# Reading a nanobody interface on a YlxR domain

An arginine projects from a strand of the target, a YlxR domain-containing protein from unclassified Chloroflexota, and joins its neighbours in a positively charged patch. The binding site runs from this patch across exposed backbone to a helix. All structures and binding outcomes here come from computation, and experiments might tell a different story.

Target sequence: MPQKRTPIRTCVGCGAERAKRELVRIVRTPEGTVVADATGKRSGRGAYLDPSPDCLDKGLAGGKLDHALDLQTPIAEEDRARLEEDVRRLAEERKKVLEIRR

Starting nanobody (VHH): QVKLQESGGGLVQPGGSLRLSCASSVPLNENFKMGWYRQAPGKQRELVAGISGSGTPNYADSVKGRFTISRDDAKNTVFLQMNSLTTEDTAVYYCNAVRRSGNDNDAYWGQGTQVTVSS

Modelled complex:
Amino acid sequence: MPQKRTPIRTCVGCGAERAKRELVRIVRTPEGTVVADATGKRSGRGAYLDPSPDCLDKGLAGGKLDHALDLQTPIAEEDRARLEEDVRRLAEERKKVLEIRR
Amino acid sequence: QVKLQESGGGLVQPGGSLRLSCASSVPLNENFKMGWYRQAPGKQRELVAGISGSGTPNYADSVKGRFTISRDDAKNTVFLQMNSLTTEDTAVYYCNAVRRSGNDNDAYWGQGTQVTVSS
């Protein structure tokens, strides 16, 4: 079997390079809905955020996520609030993985 | 690795114009969405303008009609023409690339170039 390294991805908020499994994936589904992707396997266009509170704040603001996901219209405020809650919950799990690796 | 280098920043009077350039270390193609962000002191970095791999631009409301983003993939360069500048446009401007790789996107940032609009 070929040996494989964990893929490296960059944080939309700050540009930090991290192993893919240590980041939070956010996906624009084929229907245009933006959701947190806990498994990494949801269909659609993905972008990644470092789980630190600072990067979450930066990446969820300023249209960065919208730009990275190639959205045609901004995420509605109600959907953004729900998305942010889900993203922060998933980020807590990813921070535990990061702490173990330190 | 994708490296981005901005240039063209500087000091300009209100009402003036500047043209920013961003050179990419790798060939740009339809898999790259390019953009300009800016960050004023004490504020979060915000999107100013983006341009898709197919050349379709989008703008923040605050700059629409004054700024124009364009790309020249043959020269691996993206431009931001900034007209009718005001002091509210003072910030460090950052080039950004979003590369499509399968179902995922990666983001890359330049180091920034300072734009100062002052009398």

Residues are numbered sequentially along each chain, without an antibody numbering scheme. Each variant is made from, and compared with, the reference, meaning the best design so far. Initially this is the starting nanobody.

## CDR3 and the surface beneath it

The first variant combines two changes in the binder's CDR3 loop, G to Y at position 102 and D to E at position 104. The backbone of G102 hydrogen-bonds to target R45. D104 forms salt bridges with target R9, K20 and R25, lies against R9 and Y48, and hydrogen-bonds to Y48. The pair is predicted to bind far worse and is dropped. No reliable bound arrangement emerges, and either change could be responsible.

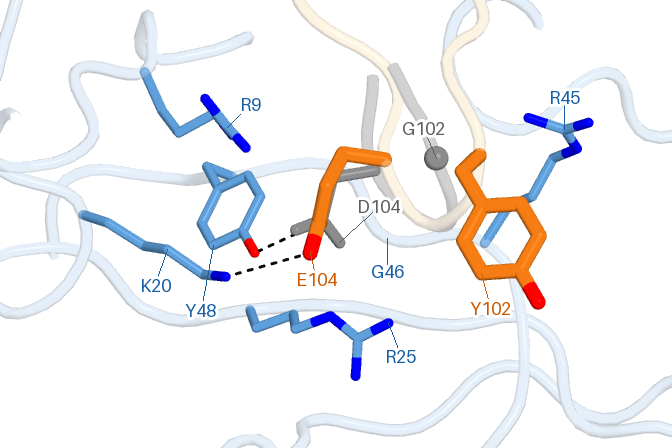
G to Y at position 102 and D to E at position 104, with old side chains gray, new ones orange, and target residues, including R9, R25, R45 and Y48, blue. In every panel, a dashed line is a polar contact in that particular model; only those that persist from model to model count as bonds in the text.

Next comes D to L at position 106. The aspartate rests against target R9, forms a salt bridge with it and hydrogen-bonds to the backbone of target T10. This variant is predicted to bind worse. Its contacts are uncertain, but leucine offers neither charge nor a side-chain hydrogen bond, which plausibly explains the loss.

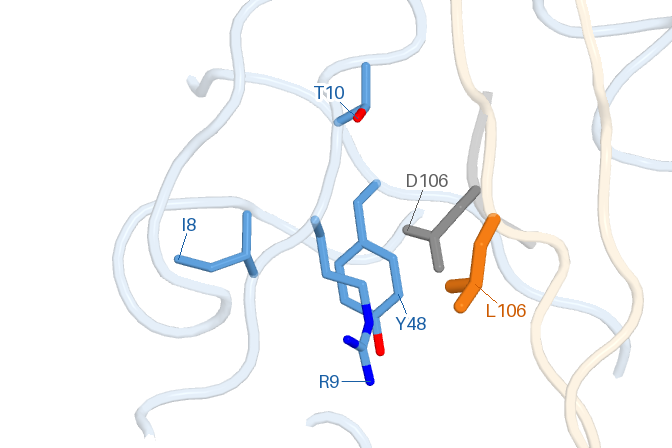
D to L at position 106, beside target I8, R9, T10 and Y48.

Binder V98 sits against A68 on the target helix. With V to H at position 98, the nanobody is predicted to bind far worse and has no dependable placement. A polar ring may be a poor substitute for a compact hydrocarbon next to alanine's methyl group.

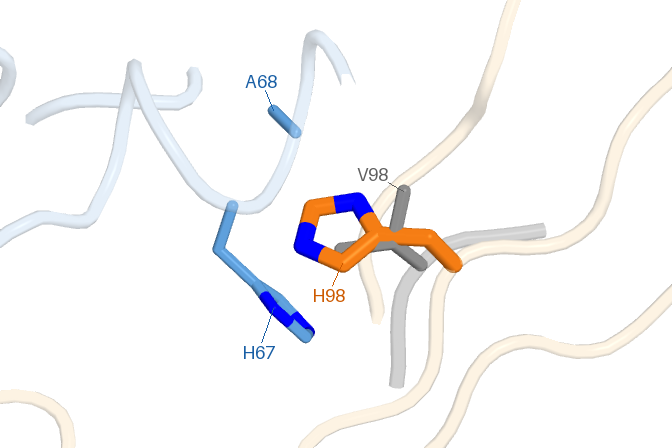
V to H at position 98, near target H67 and A68.

D to L at position 104 replaces the carboxylate that engages target R9, K20, R25 and Y48 with a hydrophobic group of similar shape. The result is predicted to bind far worse. Although the new contacts cannot be assigned, the basic patch has probably lost an important countercharge.

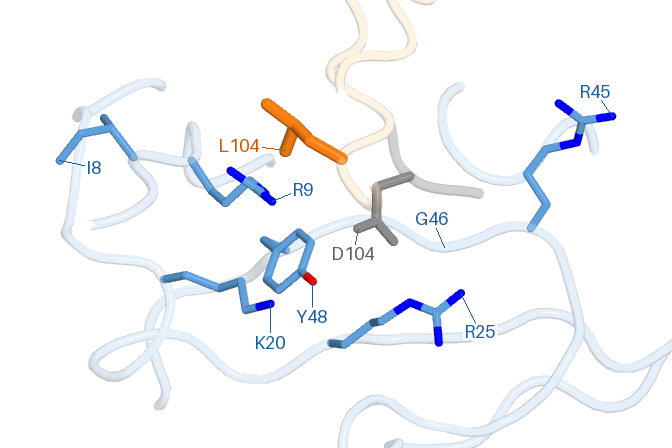
D to L at position 104, among target R9, K20, R25 and Y48.

D to A at position 106 trims the side chain that meets target R9 and T10 to a methyl group. Alanine, too, is predicted to bind worse, with an uncertain pose. Since both a small and a large nonpolar residue fall short, missing polar interactions are a likelier cause than crowding.

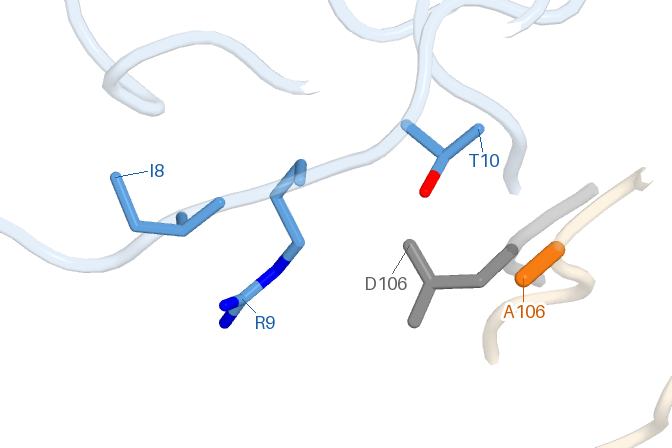
D to A at position 106, with target I8, R9 and T10.

Another variant makes the change D to T at position 104, putting a hydroxyl where aspartate meets the target's basic patch and Y48. It is predicted to bind far worse, and its position on the target is unresolved. Polarity alone apparently cannot replace the negative charge and geometry of aspartate.

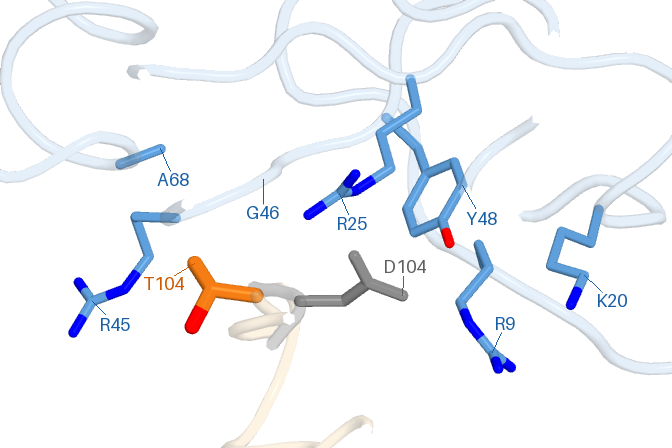
D to T at position 104, surrounded by target R9, K20, R25 and Y48.

Farther along CDR3, the ring of Y108 lies against target T10. After Y to T at position 108, the design is predicted to bind worse. There is no trustworthy pose to inspect, though threonine may offer too little surface to reproduce the ring's contact.

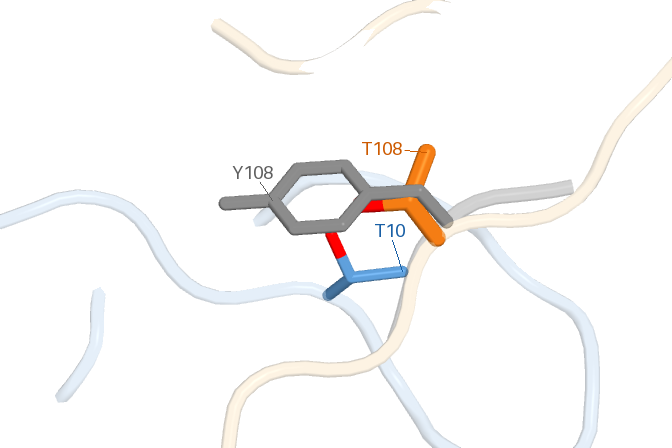
Y to T at position 108, next to target T10.

Y to L at position 108 exchanges the same ring on target T10 for a branched hydrocarbon. This version is predicted to bind far worse, again without a clear placement. Leucine is larger and more hydrophobic than threonine yet costs more, so tyrosine's flat shape or its hydroxyl may be what matters.

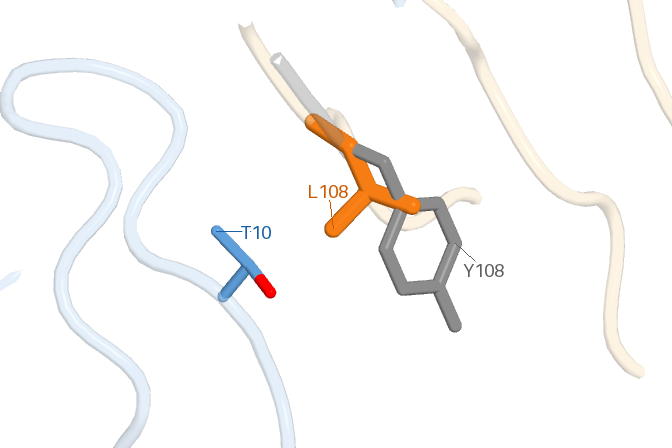
Y to L at position 108, facing target T10.

G to Q at position 102 adds a side chain where the binder meets target R45 through its backbone. The variant is predicted to bind far worse, and its contacts are undetermined. Glutamine could in principle keep a backbone bond, so the loop may depend on glycine's small size or its access to unusual backbone angles.

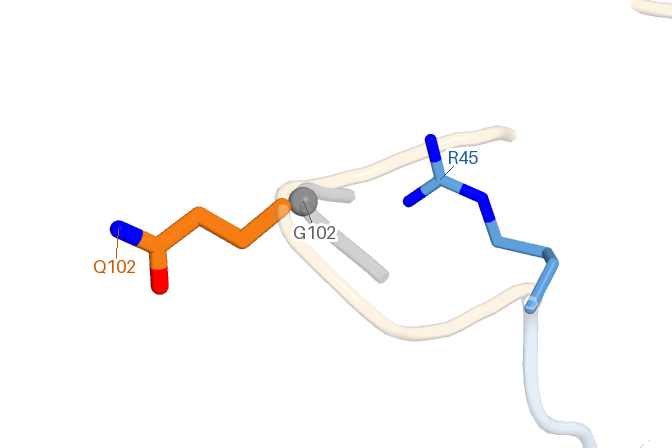
G to Q at position 102, near target R45.

## CDR1 and the base of CDR3

In CDR1, K33 leans on target H67, hydrogen-bonds to its backbone and forms a salt bridge with target D70. K to S at position 33 gives a nanobody that is predicted to bind worse. No firm pose is available, but serine is uncharged and probably too short to reach these partners.

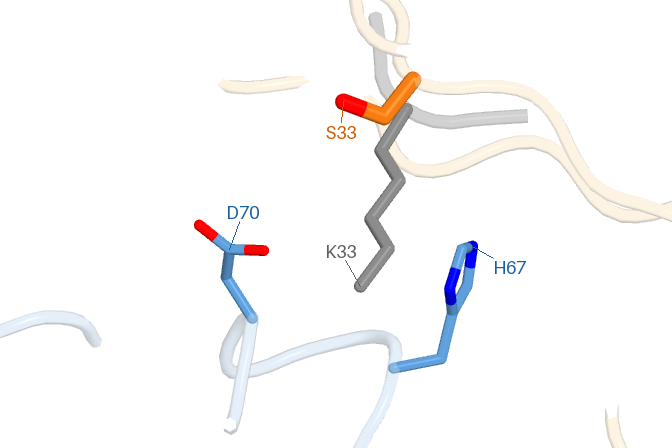
K to S at position 33, opposite target H67 and D70.

A to H at position 107 arrives together with Y to S at position 108. Both original residues meet target T10, A107 through a backbone hydrogen bond and Y108 through packing. The combination is predicted to bind worse and cannot be placed with confidence. Loss of the tyrosine would fit the earlier results, but histidine's share is unknown.

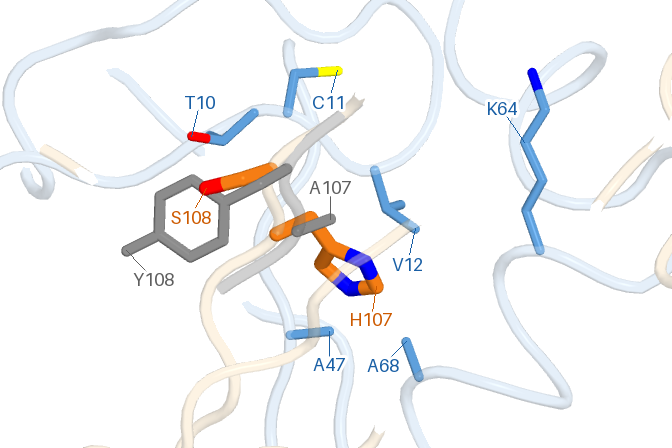
A to H at position 107 and Y to S at position 108, near target T10, V12, K64 and A68.

V to Y at position 98 is paired with Y to F at position 108, altering the residues that touch target A68 and T10, respectively. Together they are predicted to bind worse, with no settled arrangement. A ring at 98 or the missing hydroxyl at 108 could be responsible. The loss is smaller than with histidine at 98, so bulk alone seems an incomplete explanation. The starting nanobody remains the reference.

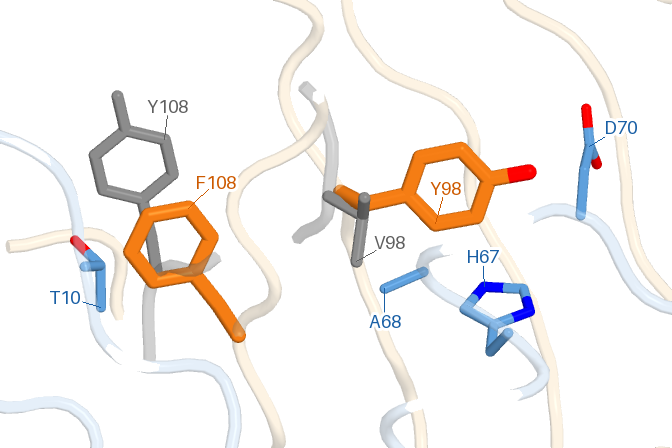
V to Y at position 98 and Y to F at position 108, with target T10, H67, A68 and D70.

## Around target G46 and H67

The next variant joins M to S at position 34 with N to V at position 105. Binder M34 only grazes target H67. N105 lies against target R45, shares a backbone hydrogen bond with target G46 and hydrogen-bonds to the backbone of target A68. This design is predicted to bind better, and it becomes the reference with both changes.

S34 makes no consistent target contact. V105 keeps the R45 and G46 interactions and, in place of the bond to A68, nestles against target A47 and A68. Nearby, binder D104 gains packing and a hydrogen bond to the backbone of target G46, while G102 loses its bond to target R45 and D106 its packing against target R9. Valine plausibly suits the alanine methyl groups, although this variant cannot separate the two changes.

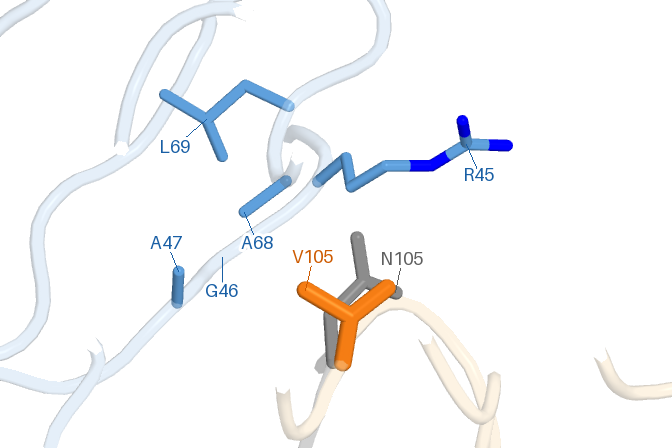
N to V at position 105, among target R45, G46, A47 and A68.

N to D at position 103 alters a residue whose backbone hydrogen-bonds to that of target G46. The variant is predicted to bind better and is carried forward as the reference. D103 keeps the same bond, while binder V105 loses its contact with target A68, so the contacts do not explain the gain. Longer-range attraction between the added negative charge and the basic site is one possibility.

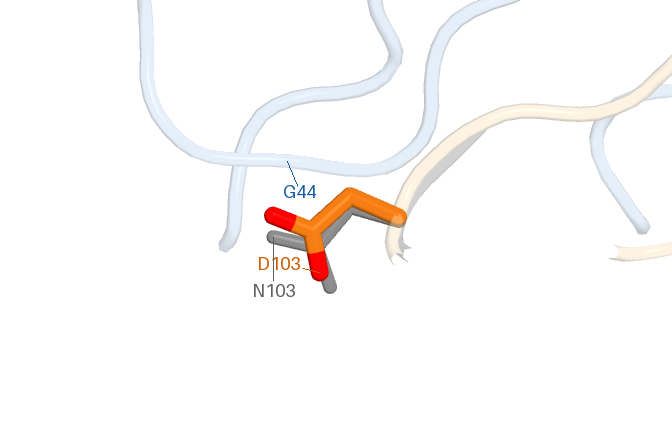
N to D at position 103, near target G44.

In this reference, V105 touches target R45 and A47 and pairs its backbone with G46. With V to Y at position 105, the design is predicted to bind far worse, so valine stays. No reliable complex emerges, and the ring may be too large to fit while the two backbones remain paired.

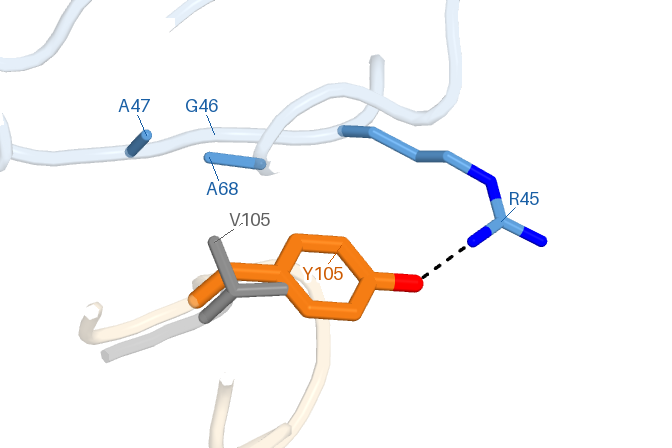
V to Y at position 105, beside target R45, G46, A47 and A68.

S to M at position 34 restores the original residue where serine at most brushes target H67. The resulting nanobody is predicted to bind better and becomes the reference. Methionine also scarcely reaches H67, but binder W109 gains a hydrogen bond to the backbone of target V12. The effect may be indirect, since this position usually points into a nanobody's core. The result also suggests that valine drove the gain in the earlier paired change.

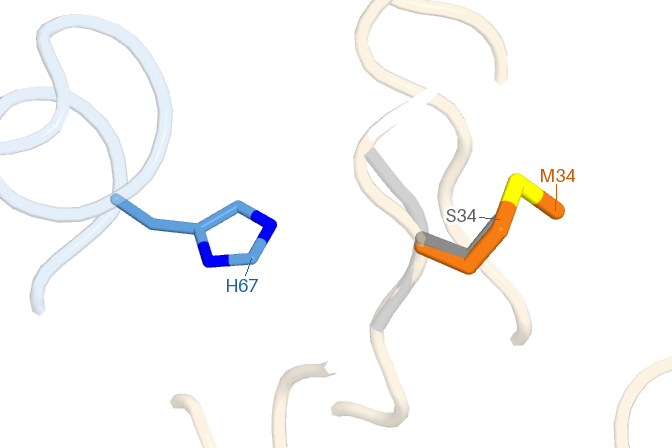
S to M at position 34, with target H67.

V to L at position 105 lengthens a residue that now contacts target R45, A47 and, once again, A68, while its backbone bonds to G46. Leucine is predicted to bind far worse and is not kept. Its placement is uncertain, but together with tyrosine it points to a tight space. Valine's branching next to the backbone may also favor the extended shape needed to pair with a strand.

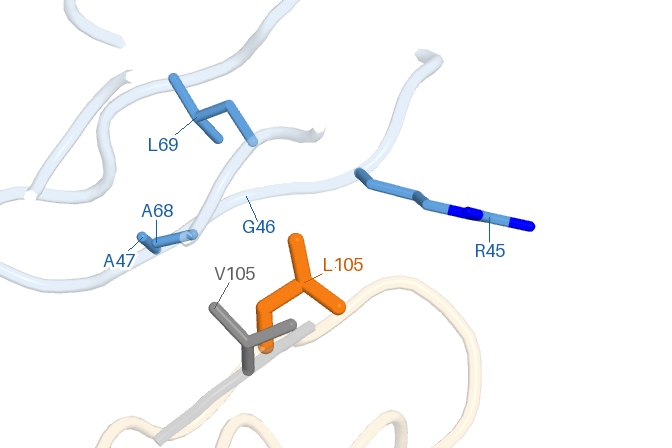
V to L at position 105, near target R45, G46, A47, A68 and L69.

## The whole interface

The best design overall has this sequence: QVKLQESGGGLVQPGGSLRLSCASSVPLNENFKMGWYRQAPGKQRELVAGISGSGTPNYADSVKGRFTISRDDAKNTVFLQMNSLTTEDTAVYYCNAVRRSGDDVDAYWGQGTQVTVSS

It differs from the start by N to D at position 103 and N to V at position 105. It is predicted to bind far better, with a confidently modelled interface. CDR3 engages the target strands around R9 and G46, while binder K33, Y37, L47, V98 and W109 cover the target helix at K64, H67 and A68.

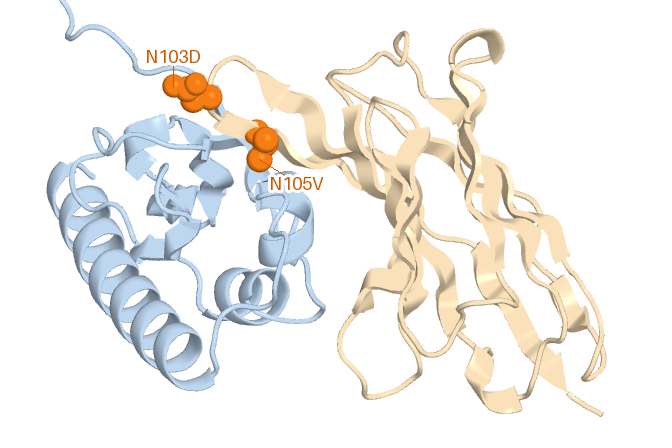
The final complex, with the target pale blue, the binder pale orange and the side chains that differ from the start shown as orange spheres.

The predictions favor an acidic CDR3 that hydrogen-bonds along the target at G46 and T10. Aspartate at binder position 104 meets target R9, R25 and Y48, aspartate at 106 meets target R9 and T10, and aspartate at 103 helps without forming a salt bridge. Position 105 does best with compact, hydrophobic valine against target A47 and A68.

Around this core, the favored binder keeps glycine at 102, valine at 98, tyrosine at 108, a long positive lysine at 33 for target D70, and methionine at 34 despite its marginal contact. The changes to avoid, as far as these predictions go, are removing the charge at 104 or 106, adding a bulky side chain at 102, putting a ring at 98, shortening the side chain at 33, replacing the tyrosine at 108, and going larger than valine at 105.